# Mutating an antibody against a dodecin domain

The target is the dodecin domain-containing protein from Rhodopila globiformis.

Target sequence: MAVASVTKITAASADGFDAAVREGLERANKTLRNITGLHVMEQKASVNNGKISEYRVTMEVTFILES

Starting antibody Fv, numbered sequentially along each chain: VH: QVQLVQSGAEVKKPGASVKVSCKASGYTFTDYYMHWVRQAPGQGLEWMGEIYPGDGETNYNEKFKSRVTMTRDTSTSTVYMELSSLRSEDTAVYYCARLGRIFGLDLWGQGTTVTVSS VL: DIQMTQSPSSLSASVGDRVTITCRASQGIDNKLAWYQQKPGKAPKLLIYSASKLQTGVPSRFSGSGSGTDFTFTISSLQPEDIATYYCQQAGFDSSTFGQGTKLEIK

Modelled complex:
């Protein structure tokens, strides 16, 4: 029986929220196997001198733990 | 067989550097983070940092960041940890350990004893 | 930085006893938690990964539970070979921290 598990990751990119999501998934794939989905919880941006300097997402990734 | 084999014991003087090697075999070297963890005599485990052999990305414990460098050689499936400006408190057993694509270090090297004495 | 506070620092128990060790994270870590056994002169051995999953080849008397900040490691019936020091570890994506360890002795 496979068990789905969920964990949070925060990731950032200078290139937009979509890029931050891809960065977060790429990082999660280095640590976890069998990622099946993700759910974006938050989108935040850092601002410096009136310009966005960083796009940040917090997301839950769903993965299957093999037993 | 899946294993991590580390270089042999080292004796160093204060101010010197040490470079410990960790050779992986039996699995796809570039697919798993490699961590370094040390243990001073009679003390607990202390995380030093990690490297992803696939791209060489590193993350270091701030305590060691100014003195530690982690590298890898994908042609020999070997990671290296170099610690510079050694002090007597750096006397410890140094372990490499693989992160098993789970939240856990599932494969450990045998440890390398580094002794720093004047 | 996430601190891991492990309790107790040492304990003594009899063969057959239920042993419980706790670990608390200074902030939420979901299930990014592992438990290790270390016998004198040996490298640590992974027992429990992802907070509650038993590593292959580890006896079923070992278990882990918890999520977020509070985690529990249990030996359901202590055996003589379980004398060791036990560590929890938060295994974050970019950093990691070990608890200070729990030295387990047999009475």
């Amino acid at each position: 029986m496979a068990v789905a598990s969920v964990t949070k990751i925060t990731a950032a990119s200078a290139d937009g929220f979509d890029a931050a999501v891809r960065e977060g998934l790429e990082r999660a794939n280095k640590t976890l196997r069998n990622i099946t989905g993700l759910h974006v919880m938050e989108q935040k941006a850092s601002v410096n001198n009136g310009k966005i300097s960083e796009y940040r997402v917090t997301m839950e990734v769903t993965f299957i733990l093999e037993s | 067989q899946v294993q991590l084999v580390q270089s042999g014991a080292e004796v160093k003087k204060p101010g010197a550097s040490v470079k410990v090697s960790c050779k992986a075999s039996g699995y796809t070297f570039t697919d798993y983070y490699m961590h370094w963890v040390r243990q001073a005599p009679g003390q607990g485990l202390e995380w030093m940092g990690e490297i992803y052999p696939g791209d060489g990305e590193t993350n270091y414990n701030e305590k060691f960041k100014s003195r530690v460098t982690m590298t890898r050689d994908t042609s020999t499936s070997t990671v290296y940890m170099e610690l510079s400006s050694l002090r007597s408190e750096d006397t410890a057993v140094y372990y490499c350990a693989r992160l098993g694509r789970i939240f856990g270090l599932d494969l450990w090297g045998q440890g390398t004893t580094v002794t720093v004495s004047s | 930085d996430i601190q891991m506070t492990q309790s107790p620092s040492s304990l003594s128990a009899s063969v057959g006893d239920r042993v419980t060790i706790t670990c608390r994270a200074s902030q939420g870590i979901d299930n990014k938690l592992a438990w290790y056994q270390q016998k004198p002169g040996k490298a640590p051995k992974l027992l429990i990964y992802s907070a509650s999953k038993l590593q292959t080849g580890v006896p079923s008397r070992f278990s882990g539970s918890g999520s977020g900040t509070d985690f529990t490691f249990t030996i359901s019936s202590l055996q003589p070979e379980d004398i060791a020091t036990y560590y929890c570890q938060q295994a974050g994506f970019d950093s990691s921290t070990f608890g200070q360890g729990t030295k387990l002795e047999i009475k």

Every structure and binding effect here is computed, not measured.

## H:Y52F, H:I102S and L:K32Y

What happens when CDR-H2, CDR-H3 and CDR-L1 change together?

Result: The mutant is far less likely to bind, by the model, than the starting design, which remains the incumbent.

Heavy-chain H:Y52 originally rests against the target's K30 (target residues carry no prefix), and H:I102 shares a backbone hydrogen bond with T31. Light-chain L:K32 hydrogen-bonds to T7 and the K8 backbone. The mutant cannot be placed reliably, and no single mutation can be blamed.

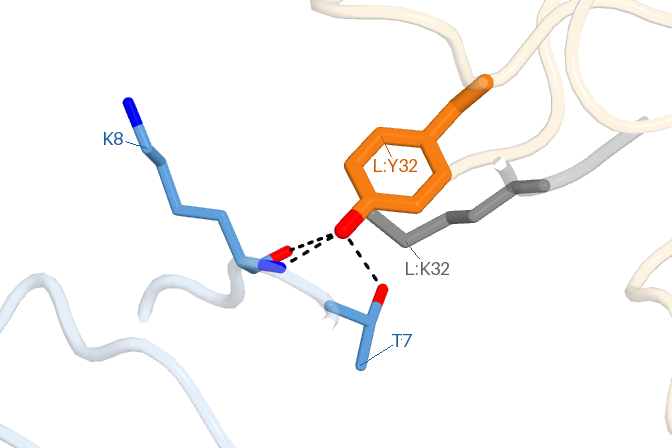
L:K32Y near T7 and K8, with the old side chain gray, the new one orange and target residues blue. Throughout, dashed lines are the polar contacts of just the one model drawn; some don't hold up in repeat predictions, and the text doesn't count them.

## L:F93S

Can serine replace phenylalanine in CDR-L3?

Result: Predicted binding becomes far less likely.

L:F93 nestles among T7 and I9 on a target strand, R27, A28 and T31 on the helix, and L32 just beyond. With serine, the model finds no dependable arrangement, suggesting that a small polar group cannot fill this largely nonpolar site.

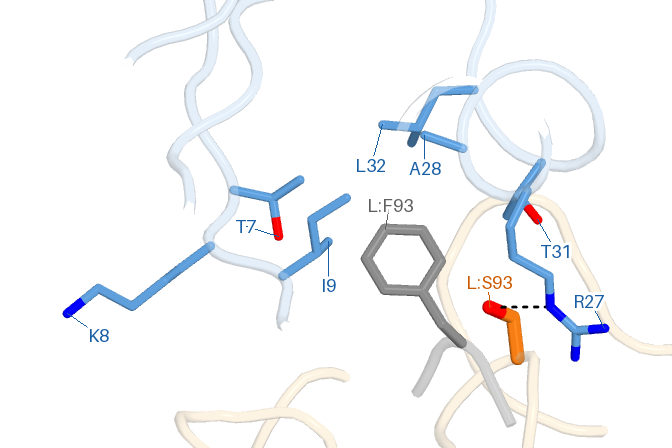
L:F93S with T7, I9, R27, A28, T31 and L32.

## L:D30G

Does this CDR-L1 position need a side chain?

Result: The model rates the glycine mutant less likely to bind.

L:D30 hydrogen-bonds to T7 and the K8 backbone, while glycine makes no lasting contact. New bonds from H:G100 to R33 and from L:N31 to V6 apparently fail to compensate.

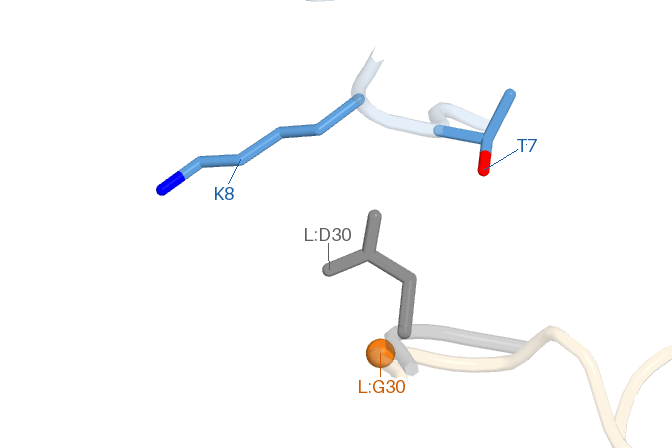
L:D30G beside T7 and K8.

## H:F103Y

What does an added hydroxyl do in CDR-H3?

Result: Binding is far less likely, by the model.

H:F103 lies against T7, T31 and L32, whereas the tyrosine mutant has no trustworthy placement. The hydroxyl may crowd the site or be buried without a partner.

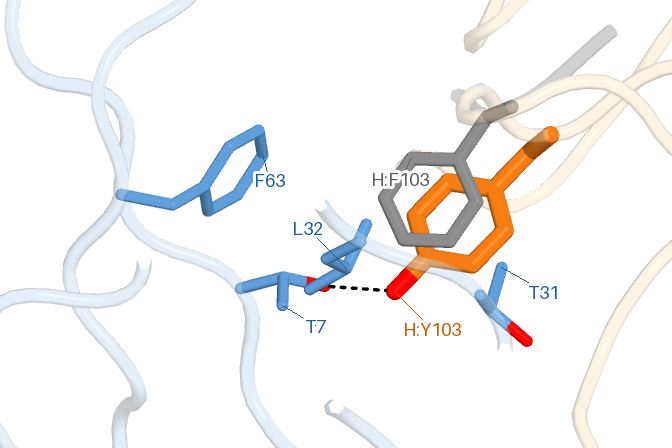
H:F103Y among T7, T31, L32 and F63.

## L:F93L

Can an aliphatic side chain do this ring's job?

Result: Leucine leaves the antibody less likely to bind in the model.

It keeps I9 and R27 but loses T7, A28, T31, L32 and the backbone hydrogen bond to R27. H:F103 also leaves T31, and L:K53 leaves L65. Shape and reach seem to matter alongside hydrophobicity.

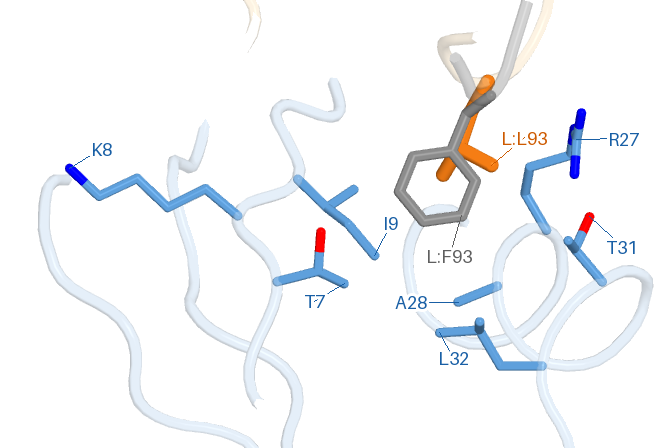
L:F93L with T7, I9, R27, A28, T31 and L32.

## L:D94S

What if this CDR-L3 aspartate becomes serine?

Result: The model finds binding less likely.

L:D94 forms a salt bridge with R27, which serine only grazes. L:F93 loses its bond to R27, and the H:F103 contact with T31 and L:K53 contact with L65 disappear. Serine probably offers too little in exchange for the charge.

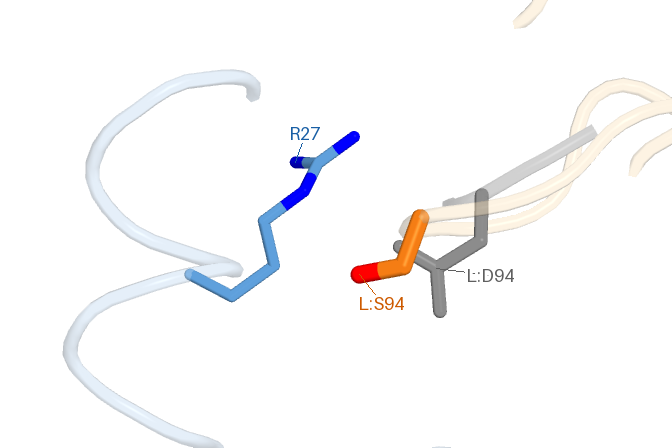
L:D94S next to R27.

## H:Y32W, L:N31Y and L:G92Y

How do bigger aromatics fare in CDR-H1, CDR-L1 and CDR-L3?

Result: Together they make predicted binding far less likely.

The original contacts are marginal: H:Y32 with R33, L:N31 with S5, V6, T7 and F63, and L:G92 with R27. The mutant has no reliable modelled position. Crowding is plausible, but cannot be traced to one ring.

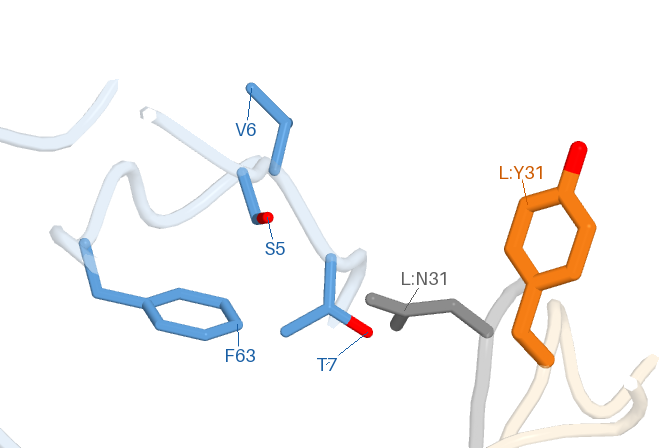
L:N31Y near S5, V6, T7 and F63.

## L:N31Q

What comes of lengthening this amide by one carbon?

Result: The mutant is more likely to bind, by the model, and becomes the incumbent.

Where asparagine only skims the strand, glutamine hydrogen-bonds to T7 and the V6 backbone. The extra reach probably brings its amide within bonding distance. The gain comes even though the L:D94 salt bridge with R27 drops out of this structure.

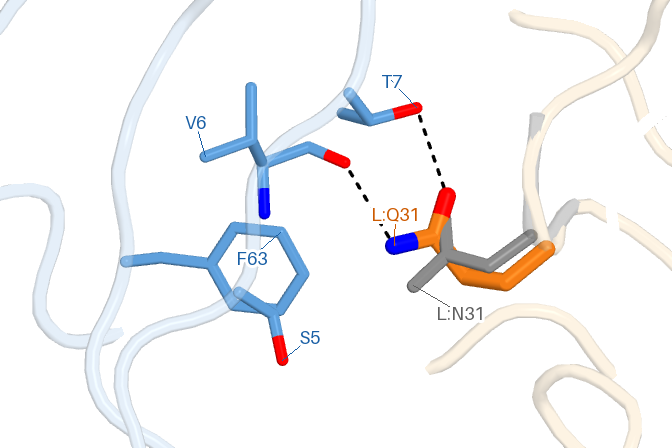
L:N31Q alongside S5, V6, T7 and F63.

## L99A on the heavy chain

What does trimming H:L99 to alanine do to CDR-H3?

Result: By the model, binding grows more likely, and H:L99A joins L:N31Q in the incumbent.

Leucine touches T31, and alanine gives that up. Elsewhere, H:I102 gains contact with L65 and L:K32 settles against T7. Removing bulk may let neighboring residues fit more closely.

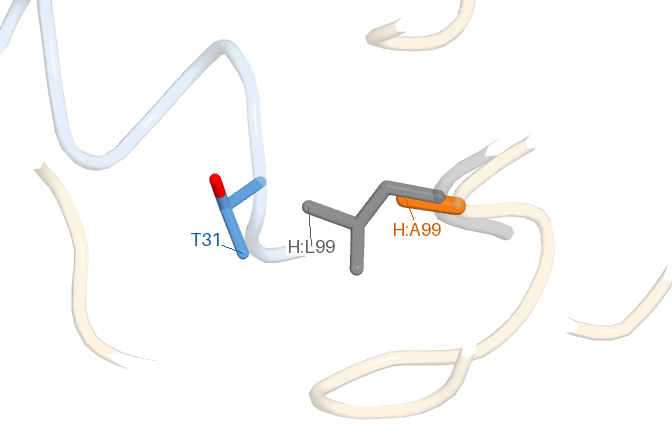
H:L99A beside T31.

## H:D31K, H:Y33G and L:D94W

How do two CDR-H1 mutations combine with a tryptophan in CDR-L3?

Result: The combination is more likely to bind in the model, so all three enter the incumbent.

Beforehand, the H:D31 backbone bonds to R33, while H:Y33 hydrogen-bonds to R27 and leans on R27 and K30. Neither replacement keeps a steady contact. L:D94, whose salt bridge with R27 is back in the preceding design, gives way to a tryptophan that covers I9, A11 and R27 and hydrogen-bonds to the T10 backbone.

An indole offers both a broad surface and a hydrogen-bond donor, which suits an exposed strand. It is a tempting explanation, but no mutant isolates it.

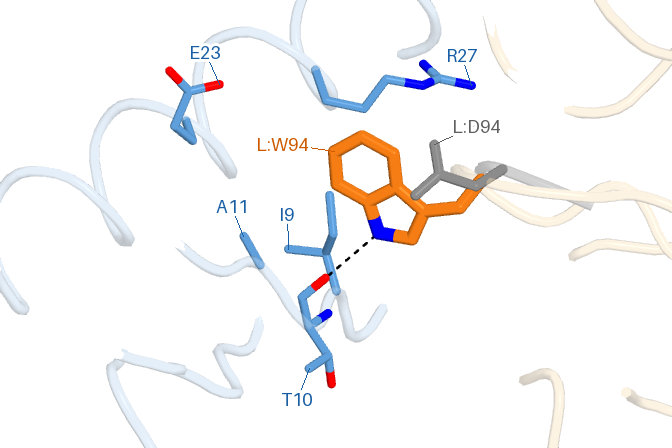
L:D94W with I9, T10, A11, E23 and R27.

## L:D30G on the updated incumbent

Does glycine behave differently now that L:Q31 is next door?

Result: Once more, the model judges it less likely to bind.

The aspartate's contacts with T7 and K8 vanish. L:Q31 also loses its bonds to V6 and T7, and L:K32 no longer presses against T7. L:D30 appears to hold its CDR-L1 neighbors on the strand.

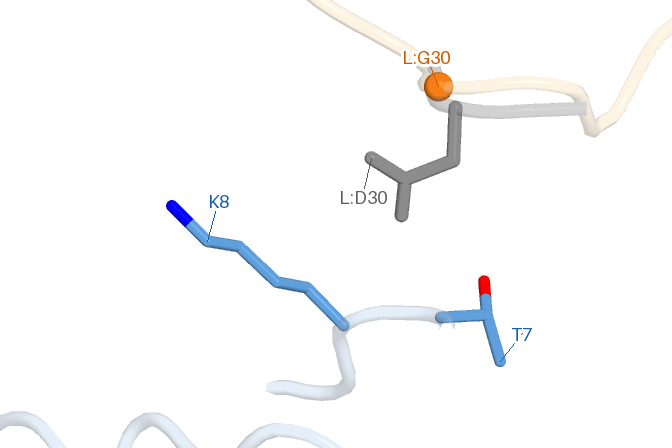
L:D30G near T7 and K8.

## L:F93P

Can proline's ring substitute for an aromatic one?

Result: This mutant is far less likely to bind than the incumbent, by the model.

Proline retains I9 and the backbone bond to R27, but loses the rest of phenylalanine's contacts. H:G100 gains a bond to R33. A ring tied to the backbone presumably cannot reach far enough into the site.

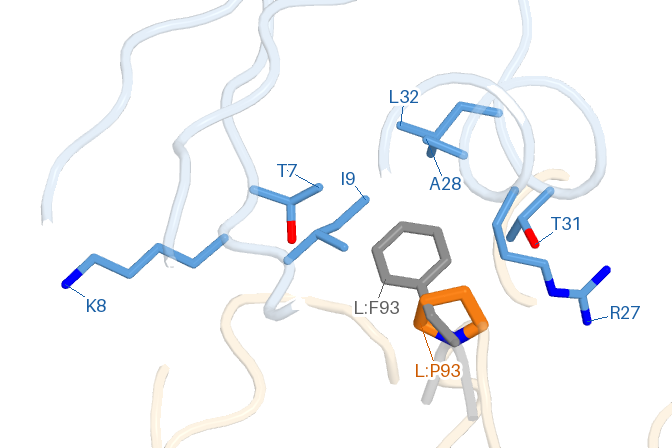
L:F93P with T7, I9, R27, A28, T31 and L32.

## L:F93S on the updated incumbent

With L:W94 also covering I9 and R27, can position L:93 take serine?

Result: The model again makes binding far less likely.

The contacts of L:F93 across strand and helix give way to an uncertain placement. The neighboring tryptophan does not seem able to stand in for it.

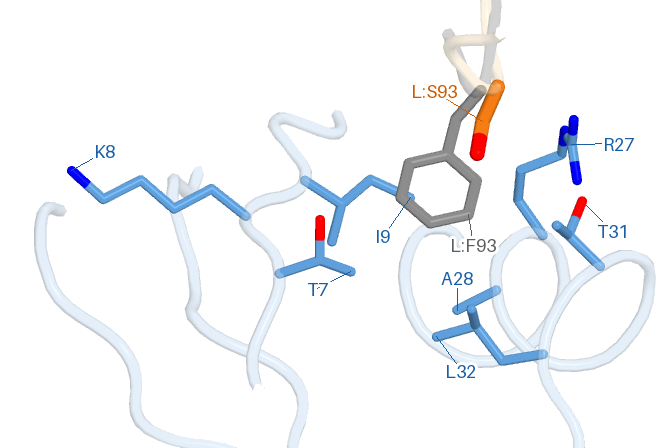
L:F93S laid onto the earlier design's pose, with T7, I9, R27, A28, T31 and L32.

## H:E57Q, H:F103P and L:D30E

What follows from changing two acidic residues and putting proline in CDR-H3?

Result: Binding is predicted to be far less likely.

H:Q57 hydrogen-bonds to K30, which the incumbent's glutamate only brushes, and L:E30 preserves the aspartate's contacts with T7 and K8. H:P103, however, loses T7, T31 and L32. The antibody shifts, separating H:E50 from R27, H:I102 from F63 and L:Q31 from V6. Proline is the natural suspect, though the mutations are not tested separately.

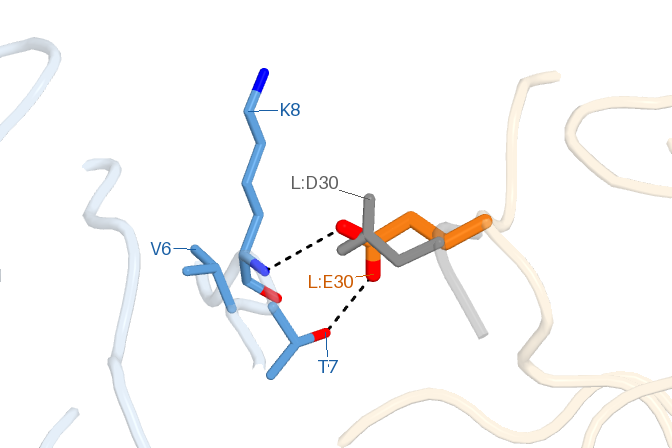
L:D30E beside V6, T7 and K8.

## L:K53Q

Does CDR-L2 depend on this lysine?

Result: The mutant is about as likely to bind, by the model, and the incumbent stays.

Lysine rests on L65, while glutamine has no persistent contact. H:E57 also moves near the like-charged E26. Neither change appears to matter much.

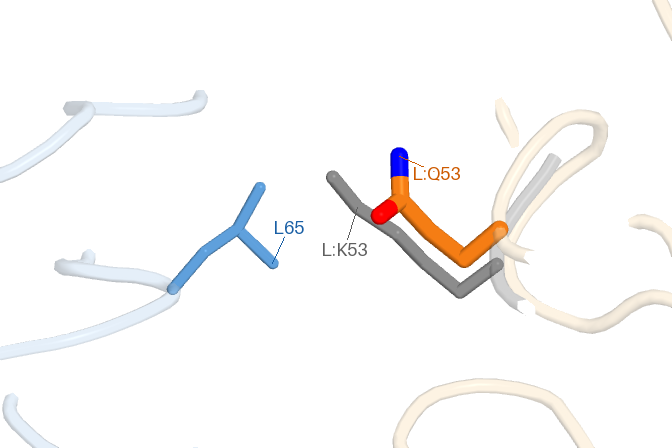
L:K53Q near L65.

## L:F93M

How does a long, flexible side chain compare with phenylalanine?

Result: Methionine makes binding less likely in the model.

It preserves I9, R27, A28, T31, L32 and the backbone bond to R27. Contact with T7 is lost, however, and L:W94 leaves I9. A flat, rigid ring probably fills the site and supports its neighbor better.

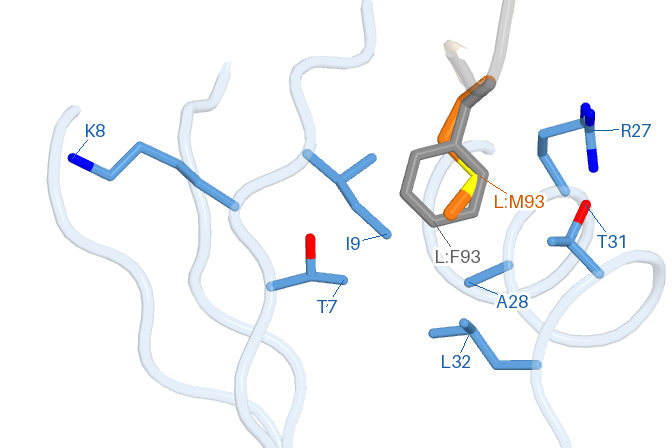
L:F93M with T7, I9, R27, A28, T31 and L32.

## The final design

The best design carries H:D31K, H:Y33G, H:L99A, L:N31Q and L:D94W. By the model, it is far more likely to bind than the starting antibody, and its interface is confidently predicted.

Final sequence: VH: QVQLVQSGAEVKKPGASVKVSCKASGYTFTKYGMHWVRQAPGQGLEWMGEIYPGDGETNYNEKFKSRVTMTRDTSTSTVYMELSSLRSEDTAVYYCARAGRIFGLDLWGQGTTVTVSS VL: DIQMTQSPSSLSASVGDRVTITCRASQGIDQKLAWYQQKPGKAPKLLIYSASKLQTGVPSRFSGSGSGTDFTFTISSLQPEDIATYYCQQAGFWSSTFGQGTKLEIK

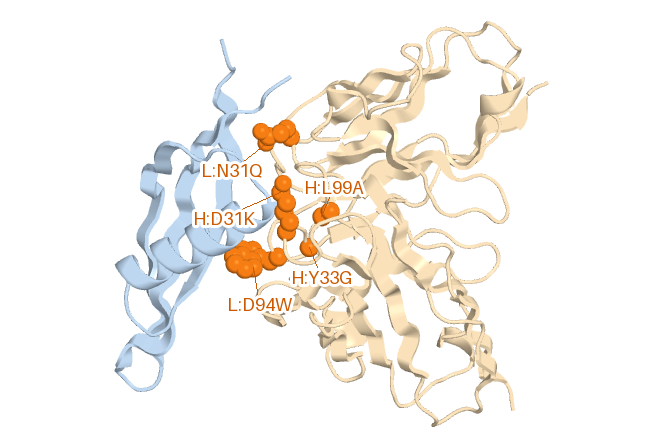
The final complex, with the target pale blue, the binder pale orange and side chains that differ from the start as orange spheres.

## What this target wants

The predictions favor phenylalanines at L:93 and H:103, covering the patch where strand meets helix around T7, T31 and L32. H:I102 extends that nonpolar cover to F63 and L65, and a small residue at H:99 seems to help it fit.

Along the strand from V6 to K8, they favor hydrogen-bonding side chains with enough reach: L:D30, L:Q31 and L:K32. Further along, L:W94 covers I9 to A11, though its benefit is seen only together with H:D31K and H:Y33G.

On the helix, H:E50 pairs with R27 and H:D55 with K30, which H:Y52 also touches. These acids are never mutated, so their importance is inferred from contacts alone. The lysine at L:53 looks optional.

The predictions argue against serine, proline, leucine or methionine at L:93, tyrosine at H:103, glycine at L:30, serine at L:94, and adding bulky aromatics at H:32, L:31 and L:92 all at once.